The target is a bacterial thioesterase domain-containing protein.

Target sequence: MSIIELLGLKTTLISAEKTIVSVSVSDKLMQPYGIVHGGVNALLAETAASLGAKATLPPEYIPVGVDIQTHHLKAVSAGHLIATAEPINIGHSIQVWSVTIHEQTANIVTSFSTVTIKCQKNNK

Starting nanobody, numbered sequentially rather than by an antibody scheme: QLQLVESGGGLVQAGGSMRLSCAASRNIENYIMGWHRQAPGKQRELVAKIILDSTNYADSVKGRFTISRDNTKNTVYLQMNSLKVEDTAVYYCAAASLYSPGTYWGQGTQVTVSS

The predicted pose of the binder on its target:
Amino acid sequence: MSIIELLGLKTTLISAEKTIVSVSVSDKLMQPYGIVHGGVNALLAETAASLGAKATLPPEYIPVGVDIQTHHLKAVSAGHLIATAEPINIGHSIQVWSVTIHEQTANIVTSFSTVTIKCQKNNK
Amino acid sequence: QLQLVESGGGLVQAGGSMRLSCAASRNIENYIMGWHRQAPGKQRELVAKIILDSTNYADSVKGRFTISRDNTKNTVYLQMNSLKVEDTAVYYCAAASLYSPGTYWGQGTQVTVSS
């Protein structure tokens, strides 16, 4: 079972211009104090950016995460987290994506990330 | 291991229509599915791809070709209308995994458009 399936990440849009990944807040995401673990923000951001990058690539190329910078802006204890990835730069070998996470009900931004993706040919 | 089998190719008159099918050996939901083509002496080129509900087409086929899929049959289609002689090529179905490394190609089906 992948971490995508285990945590219940759902993907509603994948394209070169925008990728949307969401998750319902549940006990699986919580840290001991009853708020979503900050690492979930990075996980959502990495996932959304990688899917967007995959959409830009020929079928034999895979996106590989190189770097992620995540800002945890507001604590979340309930609702739905929506990660929206958009390209900053789509190079031939290196791509940079921005990912904004908001909580759906309040429609407030709760996290922001930049993700650097290396695009490499899968020679297997 | 995902296996892809194309069908529906053959000979057709210019201006005609043809539908290609690509049957997958298992569920295709988590794959980018696409059609590529290679004419004699040319490089293989993307014709169309479908990711979830999003579709993308080469400029040379926009408005004439339509990619679609039926997840219940694990099948992807390419409807080709207003065919031109320059559409003559071997057409390949491709699948690229969304969440893991994995790229799969069919054996190809010949499409020949006669004037």

All structures and binding outcomes described here are computed predictions, not measurements.

Trial 1 makes G102N in the binder's third complementarity-determining loop, CDR3, where Gly102 only grazes the target's Asn122. The model estimates that the mutation boosts binding. Asn102 has no lasting contact with the target, but the binder's Tyr99 now rests against target Ile4. The benefit may be indirect, since replacing a flexible glycine can narrow the range of shapes a loop adopts. This variant becomes the baseline, the best design so far, on which the next mutation is made.

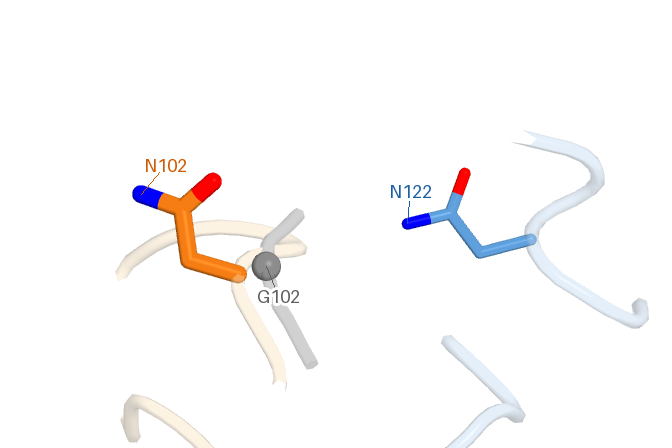
G102N beside target Asn122, with the old side chain in gray, the new one in orange and the target's residues in blue. Dashes in these pictures mark polar contacts in a single prediction; only those that persist from model to model count as bonds in the text.

Trial 2 makes S54T in CDR2, where Ser54 forms a hydrogen bond to the backbone of target Ile14. Against the target, the S54T form is predicted to perform better than the baseline. Thr54 gives up that bond and merely brushes target Leu13, Ile14 and Ser15, so the contacts do not explain the gain. The mutation is carried forward.

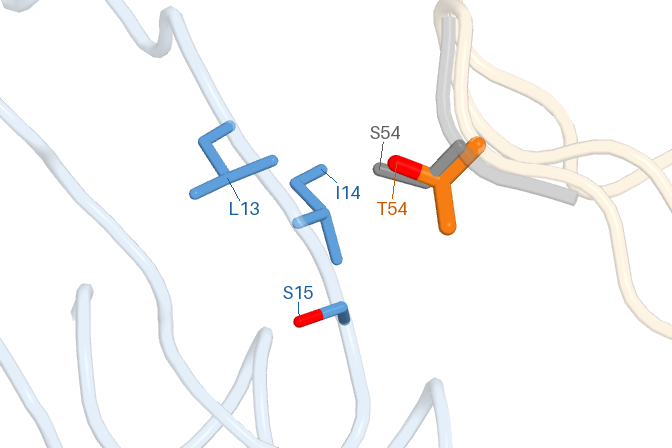
S54T with target Leu13, Ile14 and Ser15.

Trial 3 makes Y99S in CDR3. Tyr99 hydrogen-bonds to target Thr11 and lies against Leu51 in a target helix. As a variant of the baseline, Y99S is expected to be a far weaker binder. The model cannot place it on the target with confidence, so there are no new contacts to interpret. Serine keeps a hydroxyl but is probably too short to reach either partner. Tyr99 stays.

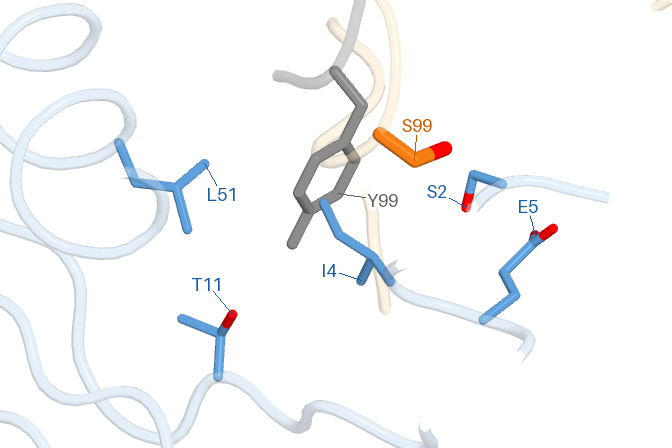
Y99S with target Ser2, Ile4, Glu5, Thr11 and Leu51.

Trial 4 makes S97E, at a CDR3 serine that lies just within reach of target Lys54. Against the baseline, the mutation is predicted to leave the nanobody a much poorer binder. Glu97 has the same marginal contact and forms no salt bridge. The contacts give no clear reason for the loss, though they show that an opposite charge nearby does not guarantee pairing. Ser97 is retained.

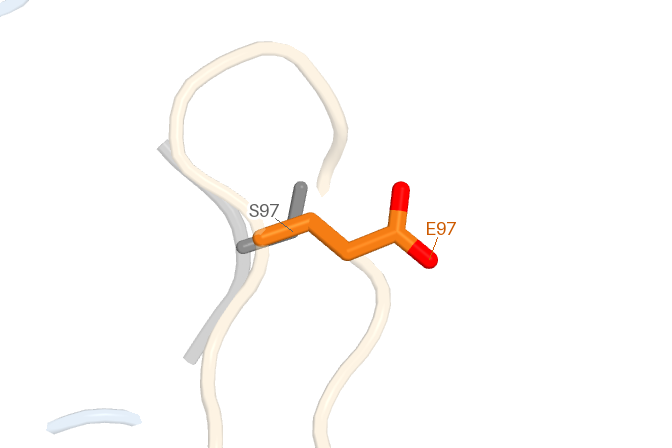
S97E, with no target residue close enough to be drawn.

Trial 5 makes I51F in CDR2. Ile51 touches both Ile14, on a target strand, and Ala55, on a target helix. The model estimates that the mutation sharply diminishes binding. No reliable arrangement of the complex emerges. Both side chains are hydrophobic, so the likely difficulty is that the larger, rigid ring does not fit the available space. The baseline is unchanged.

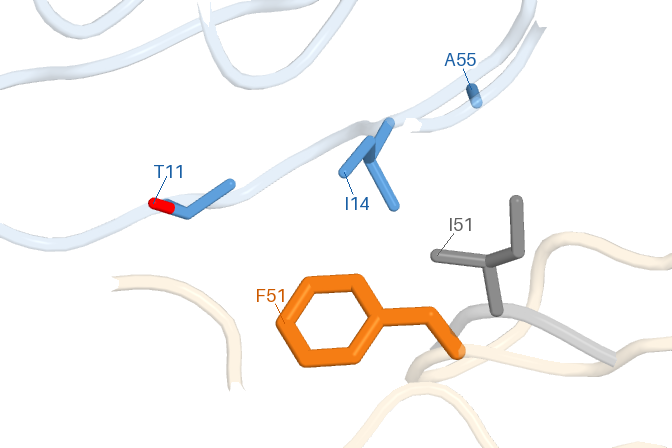
I51F with target Thr11, Ile14 and Ala55.

Trial 6 makes Y99F, removing the hydroxyl from the CDR3 tyrosine that bonds to target Thr11 and leans on target Leu51. The Y99F form is predicted to perform worse than the baseline. Phe99 lies against target Ile4 and Leu51 but cannot make the hydrogen bond. The loss is smaller than with serine, which suggests that the ring does much of the work and the hydroxyl adds to it. Tyrosine is kept.

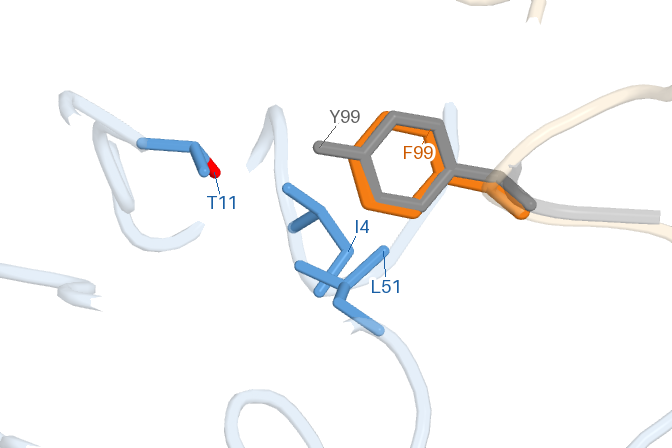
Y99F with target Ile4, Thr11 and Leu51.

Trial 7 makes T103S in CDR3. Thr103 sits against Pro59 in a target loop and hydrogen-bonds to its backbone. As a variant of the baseline, T103S is modelled as a stronger binder. Ser103 keeps the packing but loses the bond, so the contacts alone do not account for the result. Perhaps a smaller side chain settles more easily beside the proline. The mutation joins the baseline.

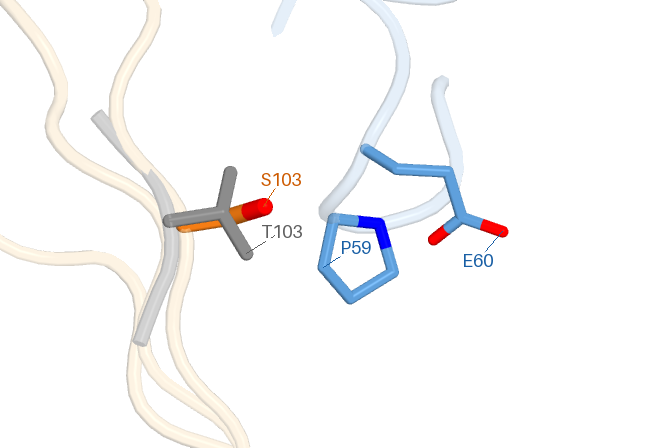
T103S with target Pro59 and Glu60.

Trial 8 makes A96E in CDR3, where the small Ala96 also meets target Pro59. Against the baseline, this is predicted to leave a far poorer binder. Glu96 still touches Pro59, and it both packs against target Lys54 and forms a salt bridge with it. The binder's Tyr99 also regains its bond to target Thr11, which comes and goes between models. Plausibly, fitting a larger, charged group here and stripping away its water costs more than these contacts return. Ala96 stays.

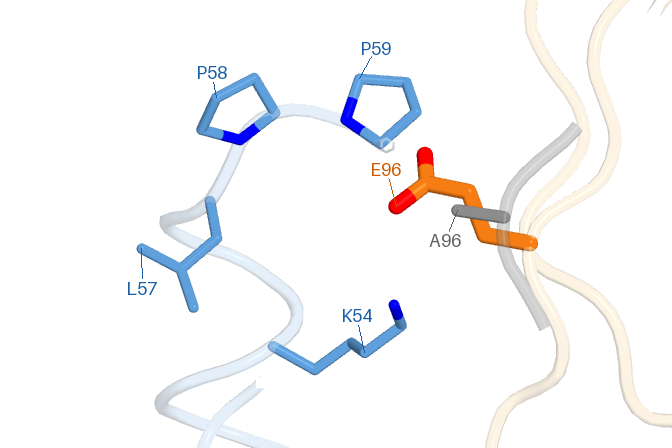
A96E with target Lys54, Leu57, Pro58 and Pro59.

Trial 9 makes K49I in CDR2, where Lys49 donates a hydrogen bond to the backbone of target Ala55. By the model's estimate, binding is greatly diminished. The variant has no dependable position on the target. Ala55 lies near the end of a helix, where backbone carbonyls are often free to accept a bond, and isoleucine's lack of a donor may be what matters. The mutation is dropped.

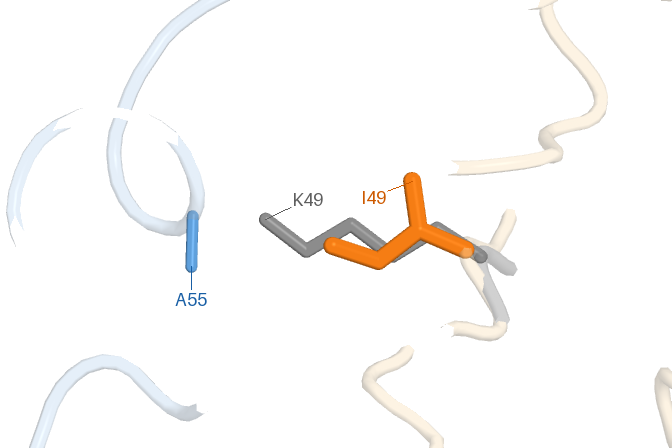
K49I with target Ala55.

Trial 10 makes P101N in CDR3. Pro101 rests on target Ile62 and Asn122, and its backbone hydrogen-bonds to the latter. The P101N form is computed to perform worse than the baseline. Asn101 keeps the backbone bond and the Ile62 contact but no longer packs against Asn122, while the bond from binder Tyr99 to target Thr11 reappears. Proline probably helps both by offering a nonpolar surface and by stiffening the loop, and it is retained.

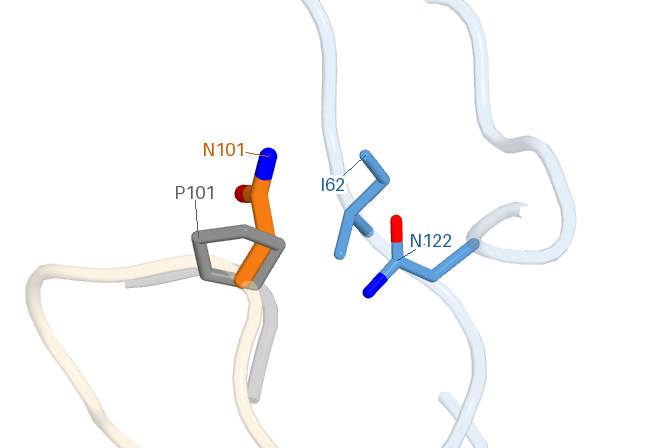
P101N with target Ile62 and Asn122.

Trial 11 makes I51V, trimming one carbon from the CDR2 isoleucine that touches target Ile14 and Ala55. This variant is expected to be about as effective a binder as the baseline. Val51 holds on to Ile14 but no longer reaches Ala55. Taken with I51F, this suggests that the position tolerates a little less bulk much more readily than an aromatic ring. With no clear gain, the baseline keeps Ile51.

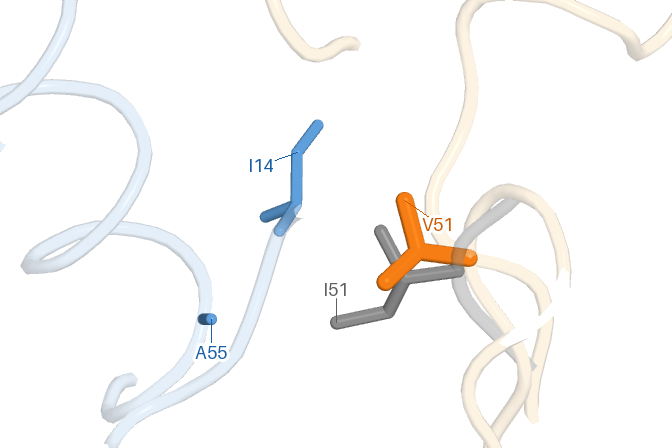
I51V with target Ile14 and Ala55.

Trial 12 makes T54W in CDR2, where Thr54 only skims target Leu13, Ile14 and Ser15. Against the baseline, the mutation is predicted to make the nanobody a better binder. Trp54 spreads over target Ser15, Ala16 and Ala55. Elsewhere, binder Ile51 loses touch with Ala55, and binder Ala94 comes against target Pro59. The broad indole ring likely helps by spanning from the target's loop to its helix, a distance too great for serine or threonine. Trp54 enters the baseline.

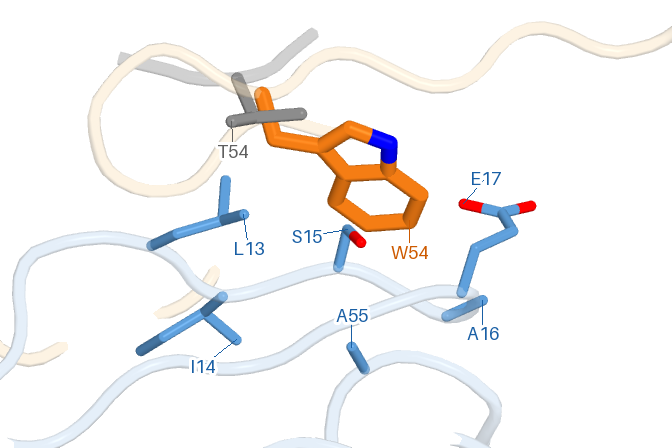
T54W with target Leu13 through Glu17 and Ala55.

Trial 13 makes S103D, at the CDR3 serine that lies against target Pro59. The model estimates a large drop in binding. Asp103 touches both Pro59 and target Glu60, and binder Ala94 loses its contact with the proline. Bringing two carboxylates together is probably repulsive, a penalty that neither serine nor threonine would pay. The baseline keeps Ser103.

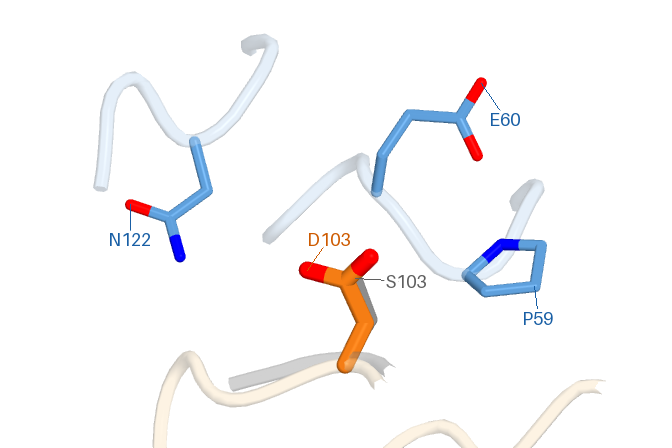
S103D with target Pro59, Glu60 and Asn122.

Trial 14 makes N102Q in CDR3, where Asn102 has at most a glancing contact with target Asn122. The N102Q form is predicted to perform on a par with the baseline. Gln102 finds no steady partner on the target. The similar showing of the two amides fits the idea that this position acts through the shape of the loop. Asn102 remains.

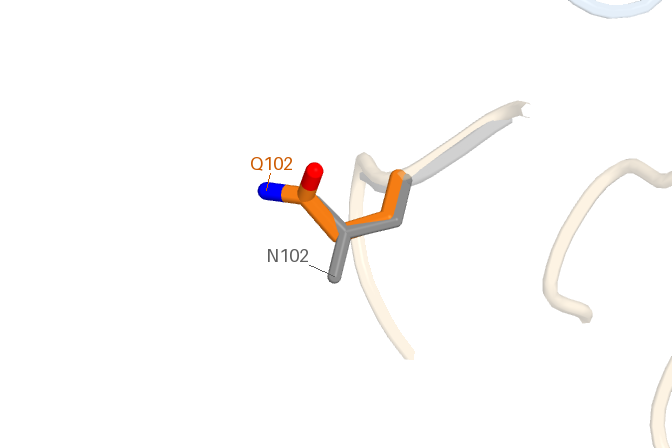
N102Q, with no target residue near enough to appear.

Trial 15 makes K49A, cutting back the CDR2 lysine that bonds to the backbone of target Ala55. As a variant of the baseline, K49A is expected to be a much weaker binder. Ala49 makes no sustained contact with the target. Since a small and a bulky nonpolar replacement both fare badly, the likely cause is the loss of lysine's long reach and charged amino group. Lys49 is kept.

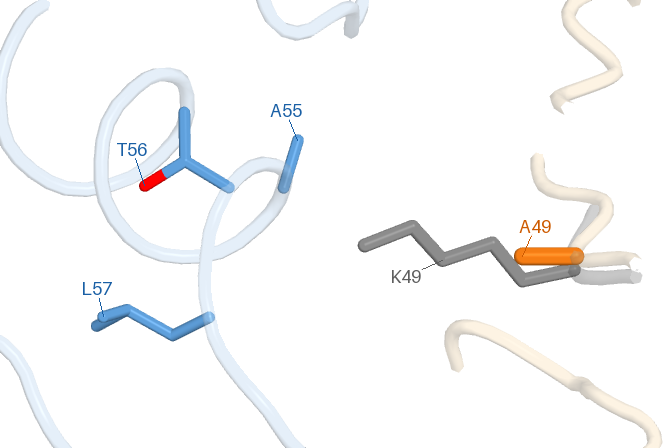
K49A with target Ala55, Thr56 and Leu57.

Trial 16 makes L98F in CDR3, where Leu98 nestles against target Ile14 and Leu51. Against the baseline, the mutation is predicted to give a far poorer binder. Phe98 touches Ile14 but not Leu51, and target Ala55 now meets binder Ile51 instead of Trp54. The flat ring seems unable to fit between strand and helix as the branched leucine does, and it may shift CDR2 as well. Leu98 stays.

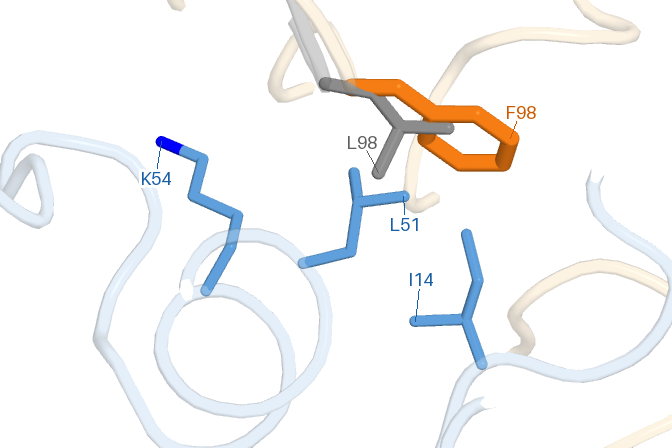
L98F with target Ile14, Leu51 and Lys54.

Trial 17 makes A96D, again at the CDR3 alanine that rests on target Pro59. The model estimates that binding falls steeply. Asp96 keeps that contact and forms a salt bridge with target Lys54, while the binder's framework residue Trp105 gains a hydrogen bond to target Glu60. However, binder Ala94 leaves Pro59, and binder Ile51 replaces Trp54 against target Ala55. Both acidic residues lose heavily here despite their salt bridges, which suggests that the site suits a small, uncharged side chain. The mutation is not carried forward.

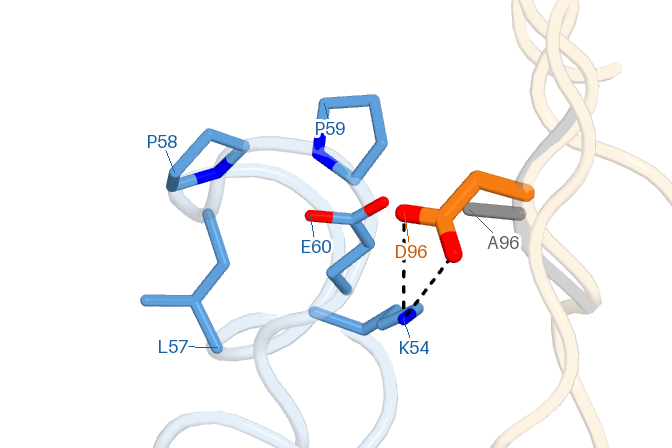
A96D with target Lys54 and Leu57 through Glu60.

The best design overall is the baseline from trial 12. It differs from the starting nanobody by S54W/G102N/T103S and is predicted to bind far better, with an interface that is modelled confidently.

Final sequence: QLQLVESGGGLVQAGGSMRLSCAASRNIENYIMGWHRQAPGKQRELVAKIILDWTNYADSVKGRFTISRDNTKNTVYLQMNSLKVEDTAVYYCAAASLYSPNSYWGQGTQVTVSS

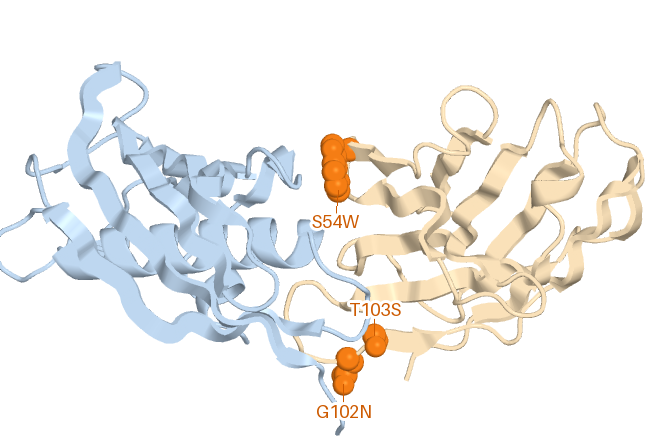
The whole final complex, with the target in pale blue, the binder in pale orange and the side chains that differ from the start as orange spheres.

The predictions favor a binder that covers the target's hydrophobic patch at Ile4, Ile14, Leu51 and Ala55 with side chains of matching shape. That means leucine at binder position 98, tyrosine at 99, isoleucine or valine at 51, and tryptophan at 54, with lysine at 49 to bond to the backbone of target Ala55. Binder Leu52 lies along the target strand from Thr11 to Ile14, and binder Ile32 meets target Lys54, though neither is varied here.

Target Pro59 is the other focus, surrounded by binder His36, Ala94, Ala96, Ser103 and Trp105. Here the predictions favor small, neutral residues, alanine at 96 and serine at 103. Nearby, they favor proline at 101, against target Ile62 and Asn122, and asparagine or glutamine over glycine at 102.

The changes to avoid are acidic residues at binder positions 96, 97 and 103, phenylalanine at 51 or 98, nonpolar replacements for Lys49, and loss of the ring or hydroxyl of Tyr99. In these models, a side chain's fit appears to matter more than an added salt bridge or hydrogen bond.